Fitting an antibody to a charged face of RimM

How can an antibody grip a surface where small nonpolar side chains and exposed backbone lie among acids and arginines? That was the problem posed by this site on RimM, a ribosome maturation factor from Actinomycetes. Nobody measured binding here; every structure and outcome came from computational prediction.

The target sequence was: MTQVQVGRIGRPHGVRGEVTVTPQTDDPDTRFAAGSVLVTEPAGRGPLTVAGSRRSGGVLVVAFAGVPDRTAAEQLRGTVLTVDSDELPEPTDDDEFYDHQLVGLAVHDEAGELLGQVTGVLHPPAAPVLEVARPDGSEELVPFVRAIVPVVDLAAGRLVVTPPDGMFAR

The starting antibody Fv, numbered sequentially along each chain, was: VH: EVQLVESGGGLVQPKGSLKLSCAASGFTFSKYSMNWVRQAPGKGLEWVARIRSKSDNYVTYYADSVKDRFTISRDDSQSMLYLQMNNLKTEDTAMYYCVRGFMDYWGQGTSVTVSS VL: DIQMTQSPASLSASVGETVTITCRASGNINNWLAWFQQKQGKSPQLLVYNAKVLQDGVPSRFSGSGSGTQYSLKINSLQPEDFGSYYCQHMYGTPWTFGGGTKLEIK

The two are predicted to dock like this:
Amino acid sequence: MTQVQVGRIGRPHGVRGEVTVTPQTDDPDTRFAAGSVLVTEPAGRGPLTVAGSRRSGGVLVVAFAGVPDRTAAEQLRGTVLTVDSDELPEPTDDDEFYDHQLVGLAVHDEAGELLGQVTGVLHPPAAPVLEVARPDGSEELVPFVRAIVPVVDLAAGRLVVTPPDGMFAR
Amino acid sequence: EVQLVESGGGLVQPKGSLKLSCAASGFTFSKYSMNWVRQAPGKGLEWVARIRSKSDNYVTYYADSVKDRFTISRDDSQSMLYLQMNNLKTEDTAMYYCVRGFMDYWGQGTSVTVSS
Amino acid sequence: DIQMTQSPASLSASVGETVTITCRASGNINNWLAWFQQKQGKSPQLLVYNAKVLQDGVPSRFSGSGSGTQYSLKINSLQPEDFGSYYCQHMYGTPWTFGGGTKLEIK
Repeated sequence: MTQVQVGRIGRPHGVRGEVTVTPQTDDPDTRFAAGSVLVTEPAGRGPLTVAGSRRSGGVLVVAFAGVPDRTAAEQLRGTVLTVDSDELPEPTDDDEFYDHQLVGLAVHDEAGELLGQVTGVLHPPAAPVLEVARPDGSEELVPFVRAIVPVVDLAAGRLVVTPPDGMFAR
Repeated sequence: EVQLVESGGGLVQPKGSLKLSCAASGFTFSKYSMNWVRQAPGKGLEWVARIRSKSDNYVTYYADSVKDRFTISRDDSQSMLYLQMNNLKTEDTAMYYCVRGFMDYWGQGTSVTVSS
Repeated sequence: DIQMTQSPASLSASVGETVTITCRASGNINNWLAWFQQKQGKSPQLLVYNAKVLQDGVPSRFSGSGSGTQYSLKINSLQPEDFGSYYCQHMYGTPWTFGGGTKLEIK
């Protein structure tokens, strides 16, 4: 596992929590695709899940799950973003599921432990993000991509996640 | 196949101590939270304590009826769950079950009788 | 602390009947509810979790429903192996309290 720096967060962009990112990768479209989970330096600011990305005037603008406004975005300025060089996001085909089919599903890890339940679905530009309630009342945002959600079993009422390290760690 | 095997139960006098053990096999023990649940003779079920996995920093929770008297612990290298029971009372008399995660697998139980 | 009130405490039914057991929570438990079956002399076994999700290996004649503070377990077309005791439990914040149980007996 090799951590590769892929970018640095700049200033807030707009009022909806987007930030500018200075890319430090040859493949920003892959690294900042929706569902990408990026490790942060400092570690306490992350990990961050990409909800979507776009170019605005030649500048890469990224929306991160859980960053809803300019105040939250300002707290991320200067954060260094890294990724495991072996991981590439692959979106789940979102034509296969309506939101109401996903809400209420139990969320299990690969070992079979119950992690939570789906309470909602967000639709940033590139791919859906699952809102997962934890038993303690906290919420985790889970990119709806095959690398993180390899199994959805509507008949059984559950899905399986393979989250990156740190995703369900409080 | 998931197996949970409790041991260490027995007869103990009030104010005494006892340590229960649970040997786990057939799953990745270190990735699961674990629980103790008890059932007094002829009565219903009572959740006693929970310990979370290493990735959740081993956070522990206790029922009010046992708080400050019982200590849940685990040894992930040996796949063992423990319950240290101190200052035992007659109302602690029960079958004690080792229970995985969000209650999906239960051991056979070990009996604890607190009687003078 | 959230208390679970389970009803009825006992229930007699015949093979082939449909029965419903209910649990009421003293506060909103947000579907963090499980149902268990315990046959005499045996450990409990999980039937339903997250209010509505069937545990692997549980027959489809079992179903859970409800939300908020009120939850039900329905058993369609009772079989001889379904007689025993049933418990609900919430898992919305500790303590994870159980209902008082329902003894389901053959008529």

At the outset, VH Y32 and S33 held the target loop spanning A111 to E113, while VH F102, VL W32 and VL Y49 supplied aromatic packing. VL D56 formed a salt bridge with target R158.

It was through VL N30H + VL V53I that the first candidate arose, and its predicted affinity rose. In CDR-L1, histidine kept asparagine's backbone hydrogen bond to target Q117. In CDR-L2, isoleucine lay against target A106 and G157, as valine had. Its extra carbon may have filled that shallow patch better, but neither mutation was tested alone. This became the current lead.

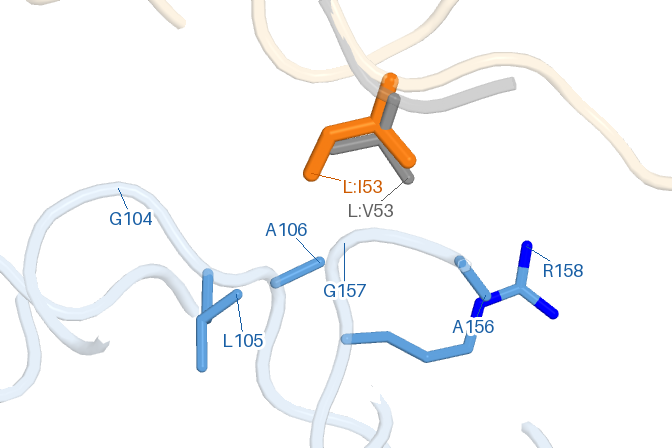
VL V53I is shown near target A106 and G157, with the old side chain gray, the new one orange and target residues blue. Throughout, dashed lines are the polar contacts of just the one model drawn; only those that persist from model to model count as bonds in the text.

For VL I53R, the computed effect on binding was strongly unfavorable. Isoleucine had covered target A106 and G157; with arginine, no reliable pose emerged. A long, positive side chain probably suited neither this small patch nor the neighboring target R158.

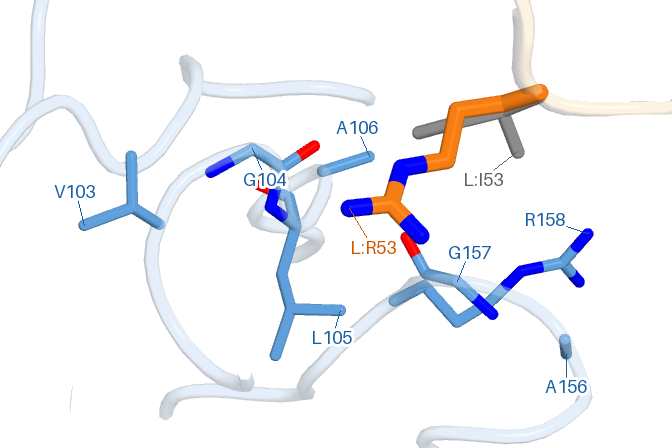
VL I53R is laid onto the earlier pose, near target A106, G157 and R158.

VH S55L + VL W32F was flagged for a large predicted affinity loss. The CDR-H2 serine had only grazed target A169, whereas the CDR-L1 tryptophan had rested on target G116, Q117, R134 and P135. Shrinking that ring might have cost packing, but the complex could not be modelled confidently, and the two effects were inseparable.

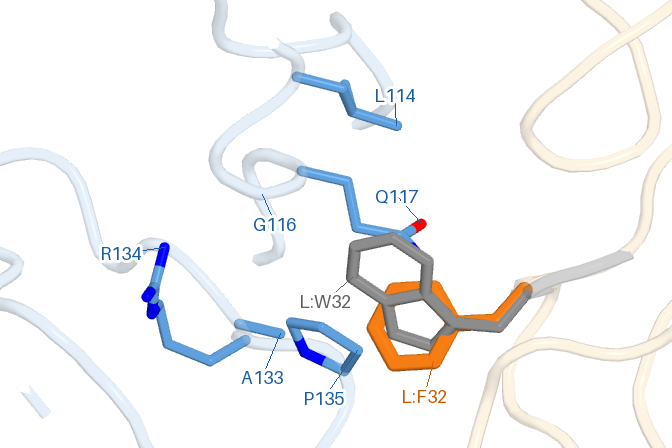
VL W32F is laid onto the earlier pose, near target G116, Q117, R134 and P135.

VH Y32H + VL W32F rendered the binder far less sticky in the prediction. The CDR-H1 tyrosine had packed along target A111 to E113 and made hydrogen bonds to the backbone there. Reducing two contact rings at once may have been too much, though no dependable pose remained to inspect.

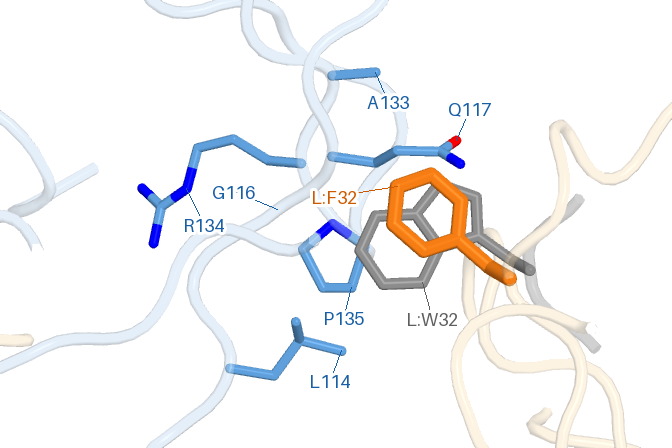
VL W32F is shown with target G116, Q117, R134 and P135.

With VH D56L + VL Y92L, predicted affinity fell sharply, again leaving the pose uncertain. The CDR-H2 aspartate had skirted target R134, F168 and A169, and the CDR-L3 tyrosine had leaned on target G137. Losing either an acid near arginine or a flat ring against glycine could have been responsible.

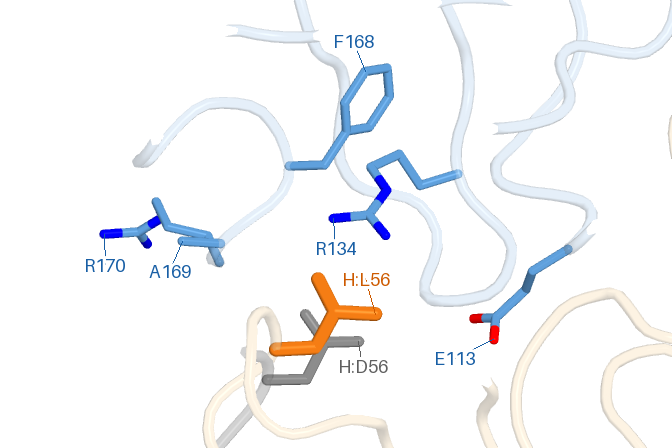
VH D56L is shown with target R134, F168 and A169.

The computed effect of VL H30K + VL W32F was favorable. Lysine preserved the backbone bond to target Q117, and phenylalanine kept tryptophan's partners while adding target A133. Elsewhere, VH R52 gained a salt bridge to target D136, and VH F102 traded target P135 for H108. So the smaller ring could work, perhaps depending on lysine at VL 30, although the contacts did not show why. Both mutations entered the current lead.

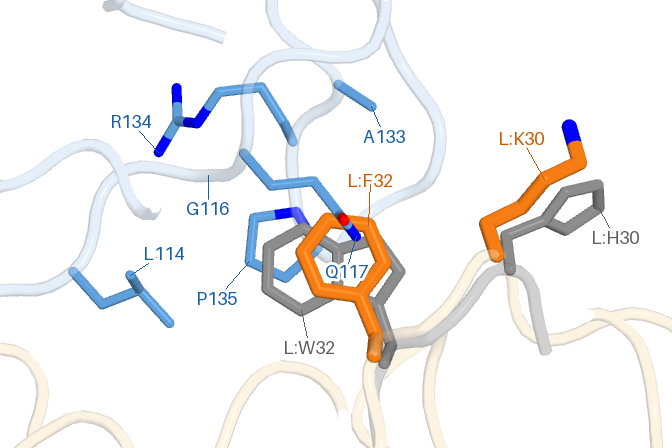
VL H30K + VL W32F is shown near target Q117, A133, R134 and P135.

VL I53Y signalled a steep drop in predicted affinity. Isoleucine had been touching target G157, and tyrosine yielded no trustworthy pose. Taken with arginine, this suggested that the position had room only for a compact side chain.

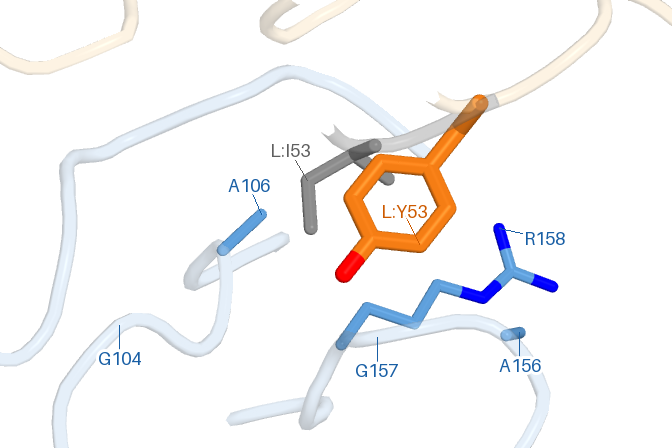
VL I53Y is shown near target A106, G157 and R158.

VH S55L, now alone, made the modelled binder stickier. Serine had brushed target A169; leucine brushed both F168 and A169, while VH R52 lost a hydrogen bond to the backbone of target R170. A greasy side chain plausibly suited those nonpolar neighbors, though the contact was light and its earlier pairing had failed when VL 30 was histidine. The leucine was carried forward.

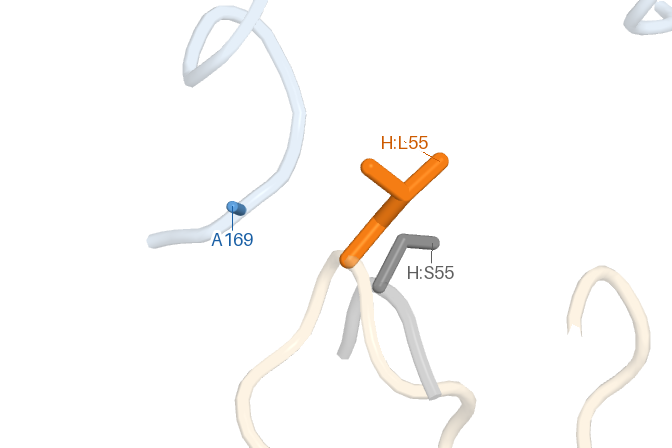
VH S55L is shown beside target A169.

Through VH Y32H + VH D104N, predicted affinity fell. Histidine retained only the packing on target A111, giving up tyrosine's backbone hydrogen bonds and its contacts with target G112 and E113. VH 104, in CDR-H3, had no lasting target contact in either form, and VL I53 shifted from target A106 to G157. The weaker hold on the loop was a plausible cause, but was not isolated.

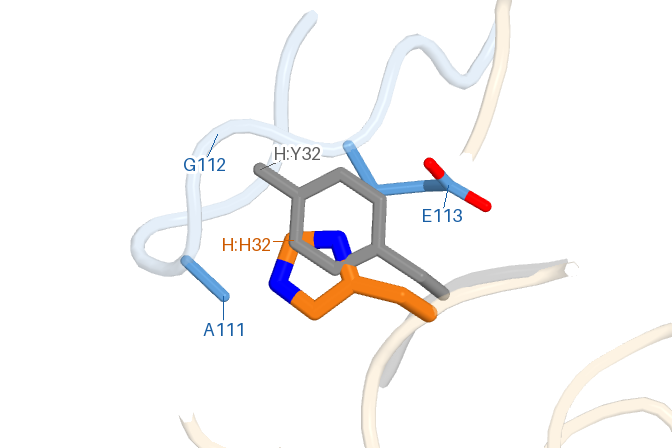
VH Y32H is shown with target A111, G112 and E113.

VH Y32H + VH N57S came out roughly neutral for computed binding. This time histidine kept a hydrogen bond to the backbone of target A111, while CDR-H2 serine lost asparagine's faint contact with target A169. VL N50 gained a bond to the backbone of target G116, VH D56 lost its salt bridge to target R134, and VL I53 shifted as before. Histidine thus seemed tolerable in some company, but the current lead stood.

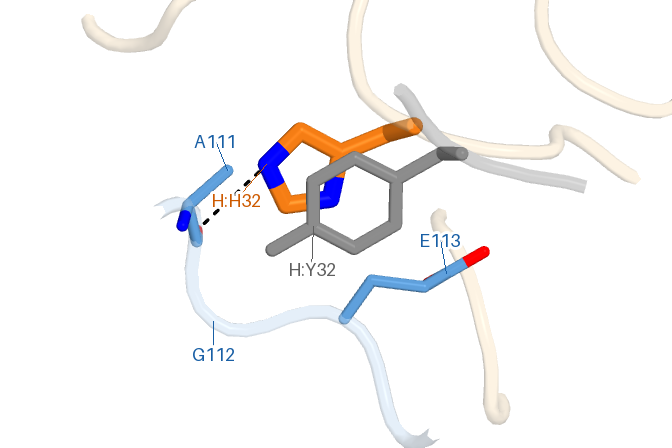
VH Y32H is shown beside target A111, G112 and E113.

VL Y49N raised the flag of a large predicted loss, with no convincing pose. This framework tyrosine had spanned target A106, H108 and L114 and formed a hydrogen bond with H108. Asparagine could offer hydrogen bonds too, but presumably could not replace the broad ring.

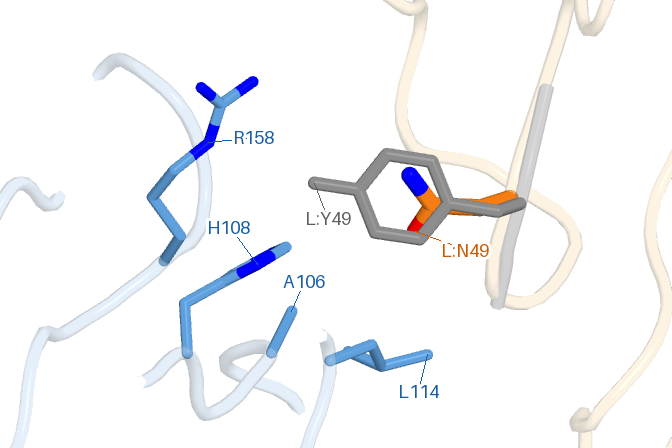
VL Y49N is laid onto the earlier pose, near target A106, H108, L114 and R158.

VL P95V left the binder stickier in the model, although neither residue at this CDR-L3 position steadily touched the target. VH Y32 gained a hydrogen bond to the backbone of target G112, VH L55 settled onto target A169, and VL I53 moved from target A106 to G157. Any benefit was probably indirect, perhaps through loop shape. This became the current lead.

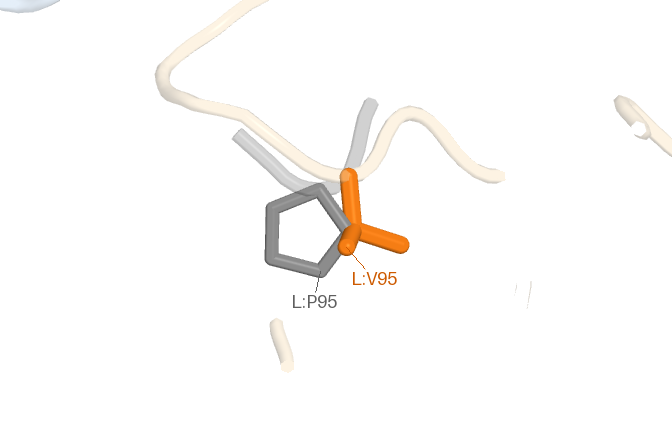
VL P95V is shown with no target residue close enough to be drawn.

When VH F102L was introduced, predicted affinity plunged and the binder could not be placed with confidence. The CDR-H3 phenylalanine had pressed against target H108 and L114. Leucine is also hydrophobic, so the ring's size and flatness probably mattered.

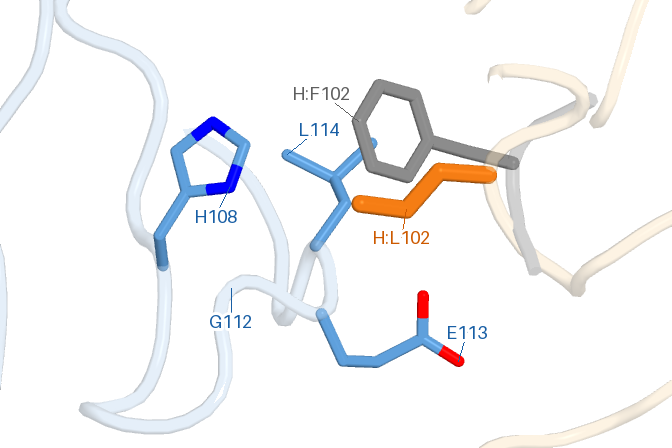
VH F102L is laid onto the earlier pose, near target H108 and L114.

For VH D56M, the computed effect was strongly unfavorable. Aspartate had formed a salt bridge with target R134; methionine lay against target E131, E139 and L141 in a different pose. Together with the earlier leucine pairing, this suggested that the acid helped orient the antibody.

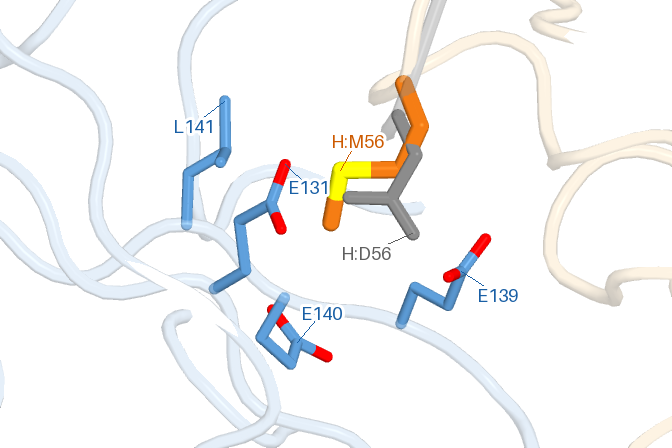
VH D56M is shown near target E131, E139 and L141, with the old binder laid onto the new pose.

The best design overall was the candidate that added VL P95V, carrying VH S55L + VL N30K + VL W32F + VL V53I + VL P95V relative to the start. Its predicted binding was far better than the starting antibody's, with moderate confidence in the interface.

Its sequence was: VH: EVQLVESGGGLVQPKGSLKLSCAASGFTFSKYSMNWVRQAPGKGLEWVARIRSKLDNYVTYYADSVKDRFTISRDDSQSMLYLQMNNLKTEDTAMYYCVRGFMDYWGQGTSVTVSS VL: DIQMTQSPASLSASVGETVTITCRASGNIKNFLAWFQQKQGKSPQLLVYNAKILQDGVPSRFSGSGSGTQYSLKINSLQPEDFGSYYCQHMYGTVWTFGGGTKLEIK

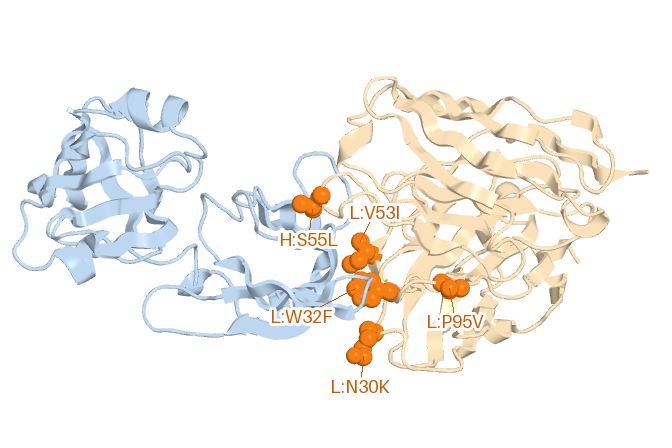
The final complex is shown with the target pale blue, the binder pale orange and side chains that differ from the start as orange spheres.

What did this target want? The predictions favored aromatic rings at VL Y49 and VH F102 against target H108 and L114, with VH Y32 and S33 hydrogen bonding to the target loop from A111 to E113. They favored VL F32 over target G116, Q117 and A133 to P135, when accompanied by VL K30. Aliphatic side chains suited VL 53 beside target G157 and VH 55 beside target F168 and A169, and valine helped indirectly at VL 95. Complementary charges completed the modelled interface: VH D56 with target R134, VL D56 with target R158, VH R52 with target D136, and VH K31 with target E110. The predictions argued against bulky residues at VL 53, removing the rings at VL 49 or VH 102, and exchanging the acid at VH 56 for a greasy side chain.